Shaping a minibinder for an EF-Tu-like domain

The binder covers a patch of strands and loops on a translation elongation factor EFTu-like domain-containing protein from Bacteroidota. This surface combines nonpolar side chains, exposed backbone and charged groups. The structures and binding effects described here may be plausible, but all are computed and none is measured.

Target sequence: MGKAFGTDSQSTAVTAKYTIKDTFKITGRGLVLAGHIDEGIIYIGDFIEFNALDKRRKRKITGIEGIRKANPNKTNTGLLIKCEDENEIDELRTWRPDNEVGLIFKE

Starting binder, 72 residues: SIEEEVKKIYYGEVEDYKSLPPSEKAKYKTEEEINDFILIRFQFYAREYLRERGVSDDEIERIIDEALKEVQ

The two are predicted to dock like this:
């Protein structure tokens, strides 16, 4: 079994890393984390674990949208996440991520 | 004005959606999904534009919210 990155499938194994640069709300859809993938591959249904406003959070990724720019060599992406409620959405839209690195898990 | 340029960014994303190849357009099956394409990209580029021009974070939020009220 050839692997470039080692074994996945473990419930605690990190499968990707994502740098969070910004957050914003899409009315009727939820909260978007905007940033870039540092390593690995992110799939809809994965979970992102990150610190925001003095709380460790783990949220399901329910949408992924690519963002293309003429100049950057790196992929820019937006991750739609499922927050616990509208209060979390309103809270996180005011959060300034300061390059928080989110860890991606399959579960 | 800065406000007019932000609205132009929104309409640019609408045009980018319309210009997608058929194989890419097929990925968006509902109005909700089409709006995700437009709005996520709009928010990202508008925020970049405003930050590059030195607009404070609080003003960025106000400008974007007002632009969305006008274009939607």
């Amino acid at each position: 079994m050839g692997k470039a990155f080692g074994t996945d499938s473990q419930s605690t194994a990190v499968t990707a890393k994502y740098t969070i640069k910004d957050t914003f709300k899409i009315t009727g859809r939820g909260l978007v984390l905007a940033g870039h993938i540092d390593e690995g591959i992110i799939y809809i249904g994965d979970f992102i674990e990150f610190n925001a406003l003095d709380k460790r959070r783990k949220r399901k990724i329910t949408g992924i949208e690519g963002i293309r720019k003429a100049n950057p060599n790196k992929t820019n992406t937006g991750l739609l996440i499922k927050c616990e409620d509208e209060n979390e959405i309103d809270e996180l839209r005011t959060w300034r991520p300061d390059n928080e690195v989110g860890l991606i898990f399959k579960e | 004005s800065i406000e007019e340029e932000v609205k132009k960014i929104y309409y640019g994303e609408v045009e980018d959606y319309k210009s997608l190849p058929p194989s890419e357009k097929a990925k968006y099956k509902t109005e909700e999904e089409i709006n995700d394409f437009i709005l996520i990209r709009f928010q990202f580029y508008a925020r970049e534009y405003l930050r590059e021009r030195g607009v404070s974070d609080d003003e960025i939020e106000r400008i974007i919210d007002e632009a969305l009220k006008e274009v939607q």

Each variant makes one replacement in the parent, the best binder so far. Only a replacement predicted to help is carried forward.

What happens on changing glutamate 48 to leucine, where the binder forms a salt bridge with target Lys69? The replacement is predicted to be harmless. Leu48 finds no lasting partner, while binder Arg41 picks up target Ile67 and binder Gln43 bonds to the backbone of target Lys25. The bridge seems dispensable.

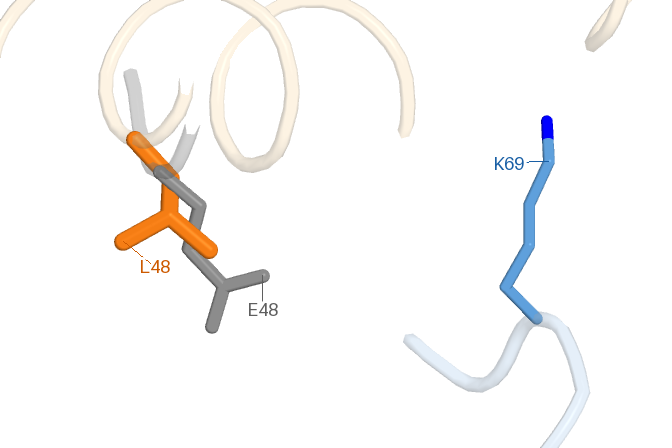
Glutamate 48 to leucine beside target Lys69, with the old side chain gray, the new one orange and the target blue. In every panel, a dashed line is a polar contact in that particular model; the text follows the consensus of the predictions, so the two can differ.

What about arginine 47 to glutamine, at a position resting against target Phe24? This is predicted to be harmful. The variant cannot be placed reliably on the target, so its contacts offer no explanation.

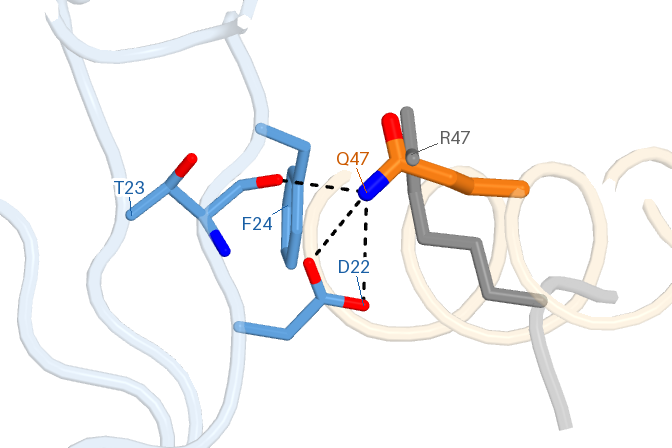
Arginine 47 to glutamine, with target Asp22, Thr23 and Phe24.

How does phenylalanine 44 to asparagine fare, given that the ring lies against target Ile67 and Asn76? It is predicted to be harmful. No dependable bound arrangement emerges, though a small polar amide is plausibly a poor substitute for a broad nonpolar ring.

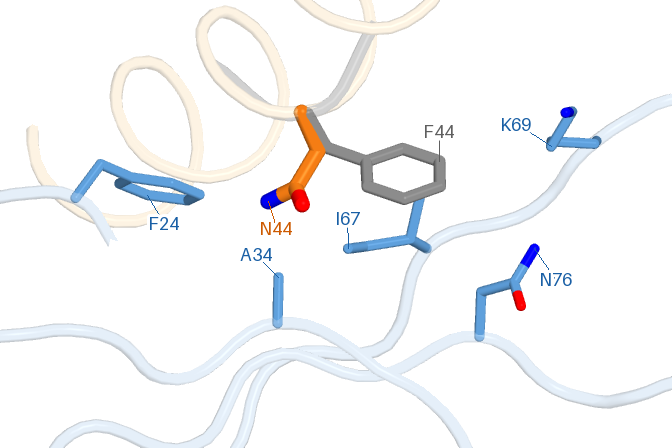
Phenylalanine 44 to asparagine, overlaid on the parent's pose, with target Phe24, Ile67 and Asn76.

Binder Arg41 hydrogen-bonds to the backbone of target Gly66, so what follows from arginine 41 to histidine? The change is predicted to be helpful, and this variant becomes the parent. His41 keeps that bond, adds one to the backbone of target Arg68 and fits against target Glu65 and Ile67. Binder Asp16 and Glu24 also gain salt bridges to target Lys69 and Arg68, respectively. A compact, mostly neutral ring probably suits this positively charged loop better than arginine does.

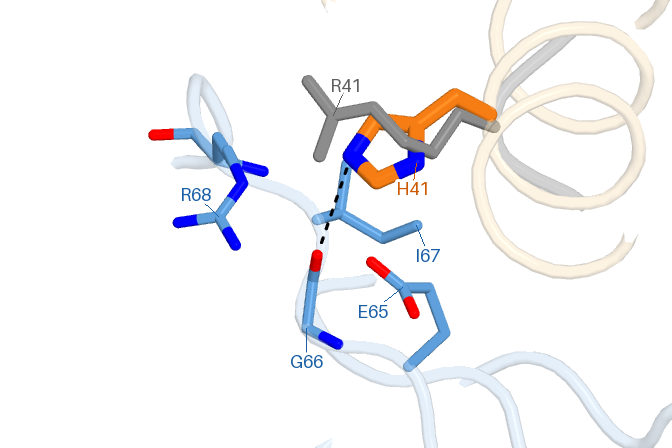
Arginine 41 to histidine, with target Glu65, Gly66, Ile67 and Arg68.

What does arginine 51 to isoleucine do, where the arginine pairs with target Asp22? It is predicted to be severely harmful. Ile51 makes no persistent contact, and the bridge from binder Glu24 to target Arg68 also disappears. The likely cost is the lost pairing with Asp22, which a short hydrocarbon cannot supply.

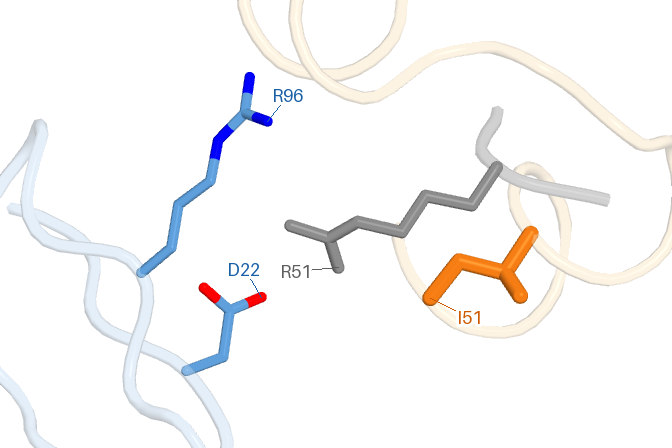
Arginine 51 to isoleucine, with target Asp22 and Arg96.

And glutamine 43 to histidine, where the binder leans on target Phe24? This replacement is predicted to be helpful and joins the parent. His43 touches the same residue, so the contacts alone do not explain the gain. One ring may simply sit better against another than a flexible amide does.

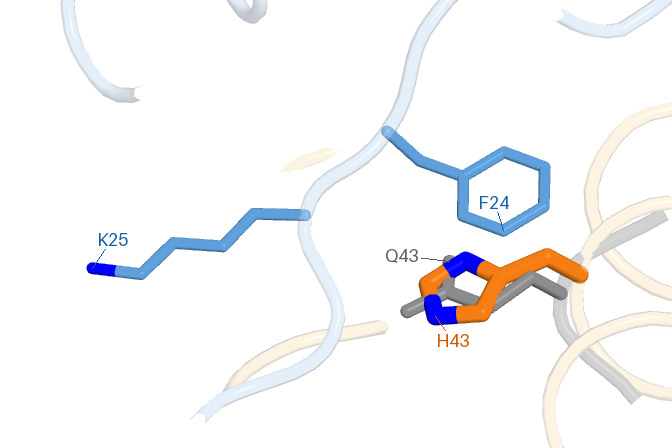
Glutamine 43 to histidine, with target Phe24 and Lys25.

With binder Arg47 now bridging to target Asp22 as well as touching Phe24, what comes of arginine 47 to phenylalanine? The variant is predicted to be harmful. The ring retains Phe24 but cannot pair with Asp22, a likely reason for the decline. Other contacts shift too: target Ile26 trades binder Ile40 for His43, and target Arg93 trades binder Asp65 for Asp58 and Glu61.

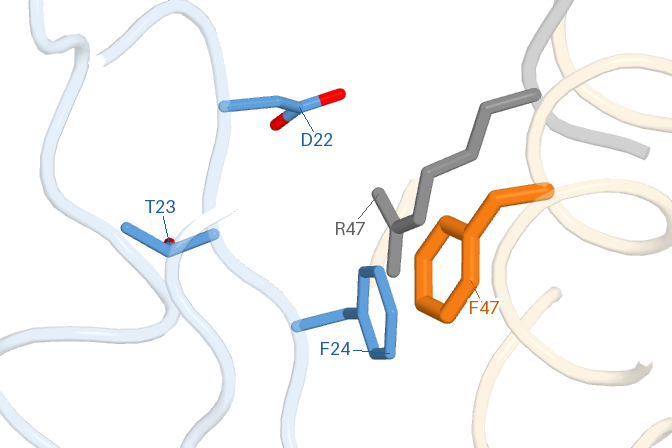
Arginine 47 to phenylalanine, with target Asp22, Thr23 and Phe24.

Does leucine 20 to isoleucine matter, in a binder loop that meets target Arg68? It is predicted to be harmless. Ile20 only grazes that arginine, suggesting that this contact contributes little.

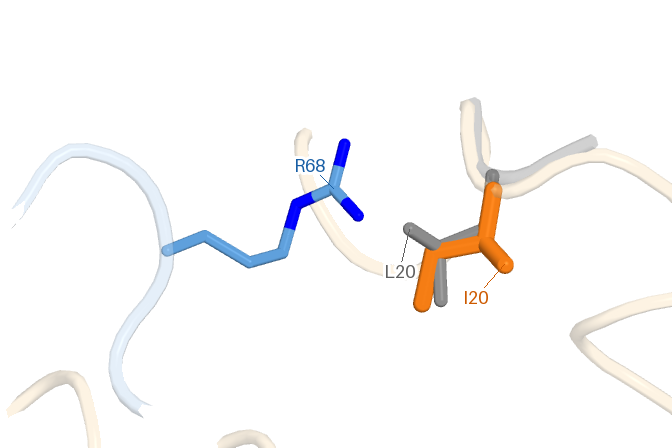
Leucine 20 to isoleucine, with target Arg68.

What if the partner of target Lys69 reverses its charge, through glutamate 48 to arginine? The reversal is predicted to be harmless. Arg48 merely brushes target Lys69, Ala70 and Asn71. Binder Glu13 takes over the salt bridge, binder Tyr45 bonds to the Lys69 backbone and binder Phe44 reaches Ala70, which may together compensate.

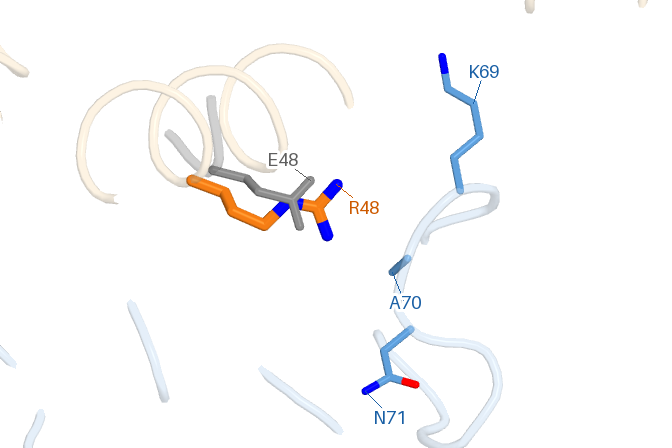
Glutamate 48 to arginine, with target Lys69, Ala70 and Asn71.

Binder Glu32 lies along target Arg29 and pairs with its charge, so how does glutamate 32 to glutamine turn out? This is predicted to be harmless. Gln32 keeps the packing without the salt bridge, perhaps tolerably because binder Asp36 also pairs with Arg29.

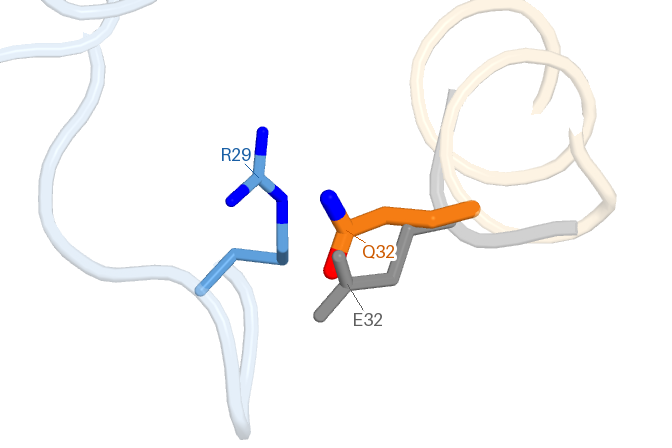
Glutamate 32 to glutamine, with target Arg29.

What is the effect of aspartate 57 to glycine, at a salt bridge with target Arg96? The effect is predicted to be harmful. Gly57 has no stable hold on the target, although binder Glu13 and Tyr45 gain contacts with target Lys69. Both the missing bridge and glycine's tendency to loosen helices could contribute.

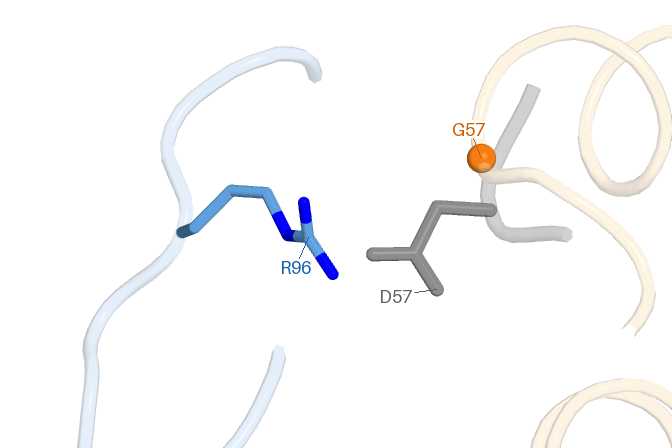
Aspartate 57 to glycine, with target Arg96.

How about glutamate 61 to asparagine, at a salt bridge with target Arg93? It is predicted to be helpful, and the parent now carries it. Asn61 hydrogen-bonds to the backbone of Arg93 instead. The shorter, neutral amide may fit that backbone well while leaving the charged side chain to binder Asp65.

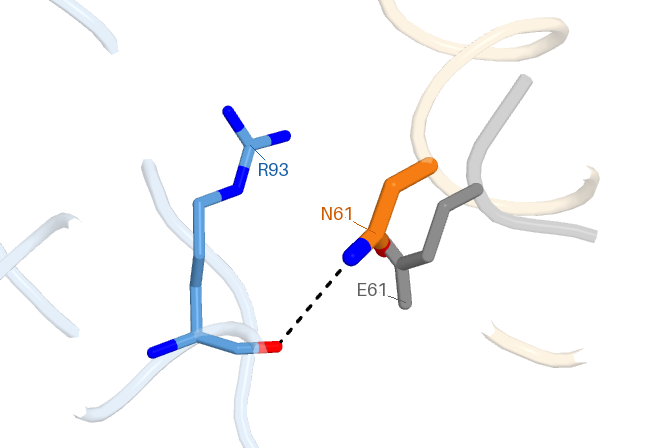
Glutamate 61 to asparagine, with target Arg93.

What does arginine 47 to lysine bring, when the arginine engages target Asp22, Phe24 and the Thr23 backbone? The replacement is predicted to be harmful. Lys47 keeps these partners, so its own contacts do not explain the result. Elsewhere, binder Asn61 loses its bond to target Arg93, while binder His43 gains one to the backbone of target Lys25. Arginine's flat, branched tip may support a geometry that charge alone cannot.

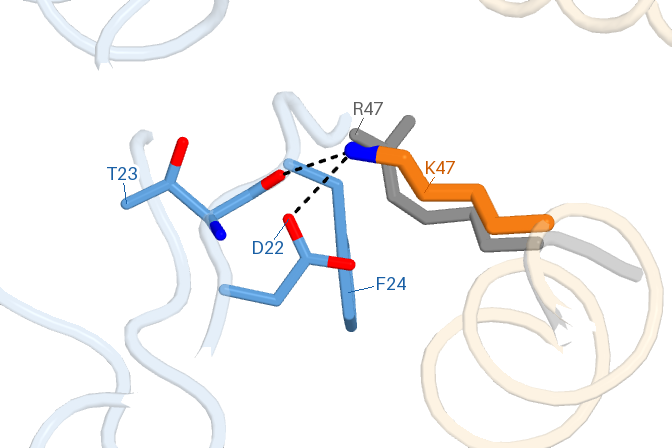
Arginine 47 to lysine, with target Asp22, Thr23 and Phe24.

Where does asparagine 61 to arginine lead, starting from a bond to the backbone of target Arg93? It is predicted to be harmful. Arg61 keeps that bond and reaches target Asp22, Thr23 and the Trp95 backbone, and binder Phe44 and Asp58 add contacts too. However, it presses against the like-charged target Arg96, and binder Arg47 loses its bond to Thr23. Repulsion and competition with Arg47 may outweigh the additions.

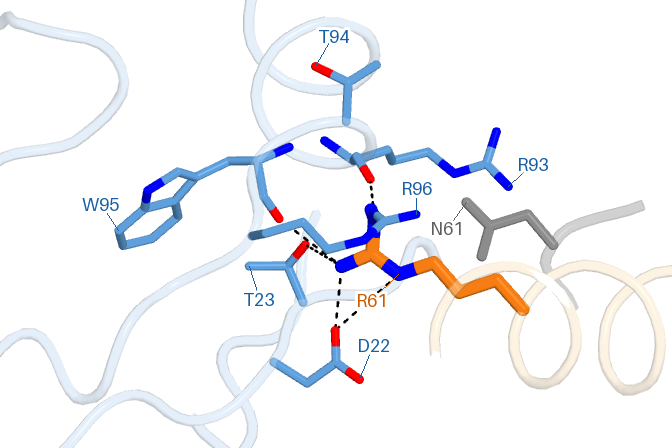
Asparagine 61 to arginine, with target Asp22, Thr23, Arg93, Trp95 and Arg96.

What results from glutamate 32 to proline, in a helix position that packs and pairs with target Arg29? Proline is predicted to be harmless here. It hardly reaches Arg29, while binder Phe44 gains contact with target Phe24, Thr77 and Gly78. As with glutamine, the charge seems unnecessary, and a position near the start of a helix can often accommodate proline.

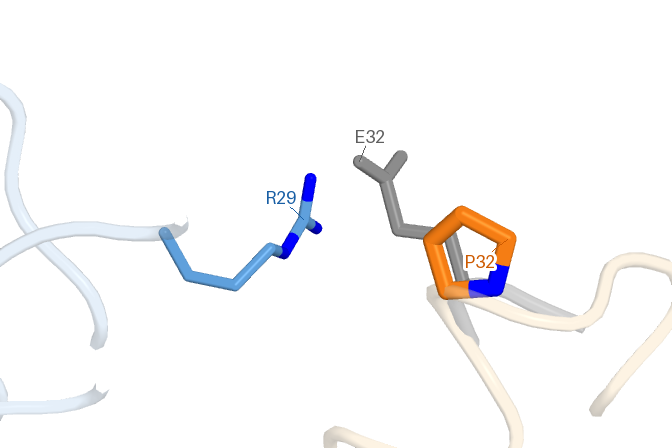
Glutamate 32 to proline, with target Arg29.

How does the binder take aspartate 16 to valine, where the acid pairs with target Lys69? The change is predicted to be harmless. Val16 only skims target Arg68, so the lost bridge is probably a minor one.

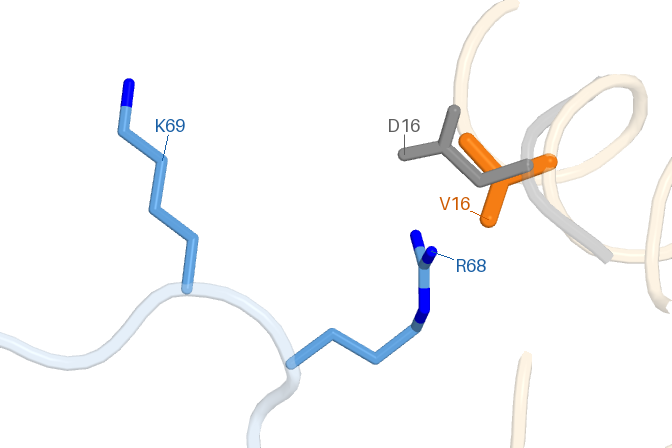
Aspartate 16 to valine, with target Arg68 and Lys69.

What of phenylalanine 44 to tyrosine, which adds a hydroxyl to the ring touching target Ile67 and Asn76? This is predicted to be harmless. Tyr44 stays on Ile67 and meets target Ala70 in place of Asn76. Binder Tyr45 gains a bond to the Ala70 backbone, while binder Ile40 leaves target Ile26. Set beside the asparagine variant, this suggests that the large ring is what matters.

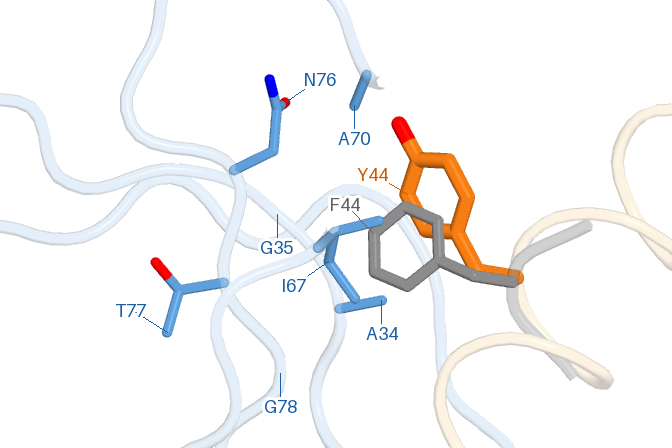
Phenylalanine 44 to tyrosine, with target Ile67, Ala70 and Asn76.

The best design combines arginine 41 to histidine, glutamine 43 to histidine and glutamate 61 to asparagine. It is predicted to be far better than the starting binder, and its interface is modelled with confidence.

Final binder: SIEEEVKKIYYGEVEDYKSLPPSEKAKYKTEEEINDFILIHFHFYAREYLRERGVSDDEINRIIDEALKEVQ

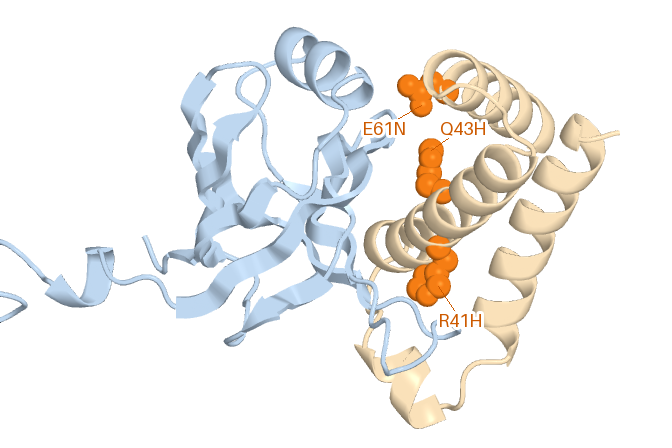
The final complex, with the target pale blue, the binder pale orange and the changed side chains His41, His43 and Asn61 as orange spheres.

What, then, does this target want from a binder? The predictions favor a helix that lays rings against its nonpolar side chains and hydrogen-bonds to its exposed backbone. On the binder, that means histidine at 41 for the backbone of target Gly66 and Arg68, histidine at 43 against target Phe24, and phenylalanine or tyrosine at 44 against target Ile67. Binder Leu39, Ile40 and Tyr45 extend this surface, though no variant tests them.

Around target Asp22, the predictions favor arginine at binder positions 47 and, especially, 51. In the next binder helix they favor aspartate at 57 for target Arg96 and asparagine at 61 for the backbone of target Arg93. Binder positions 16, 20, 32 and 48 tolerate the replacements tried. The changes predicted to be worth avoiding are giving up either arginine, even for lysine at 47, shrinking the ring at 44 to a small polar group, placing glycine at 57, and putting a long positive side chain at 61 beside target Arg96.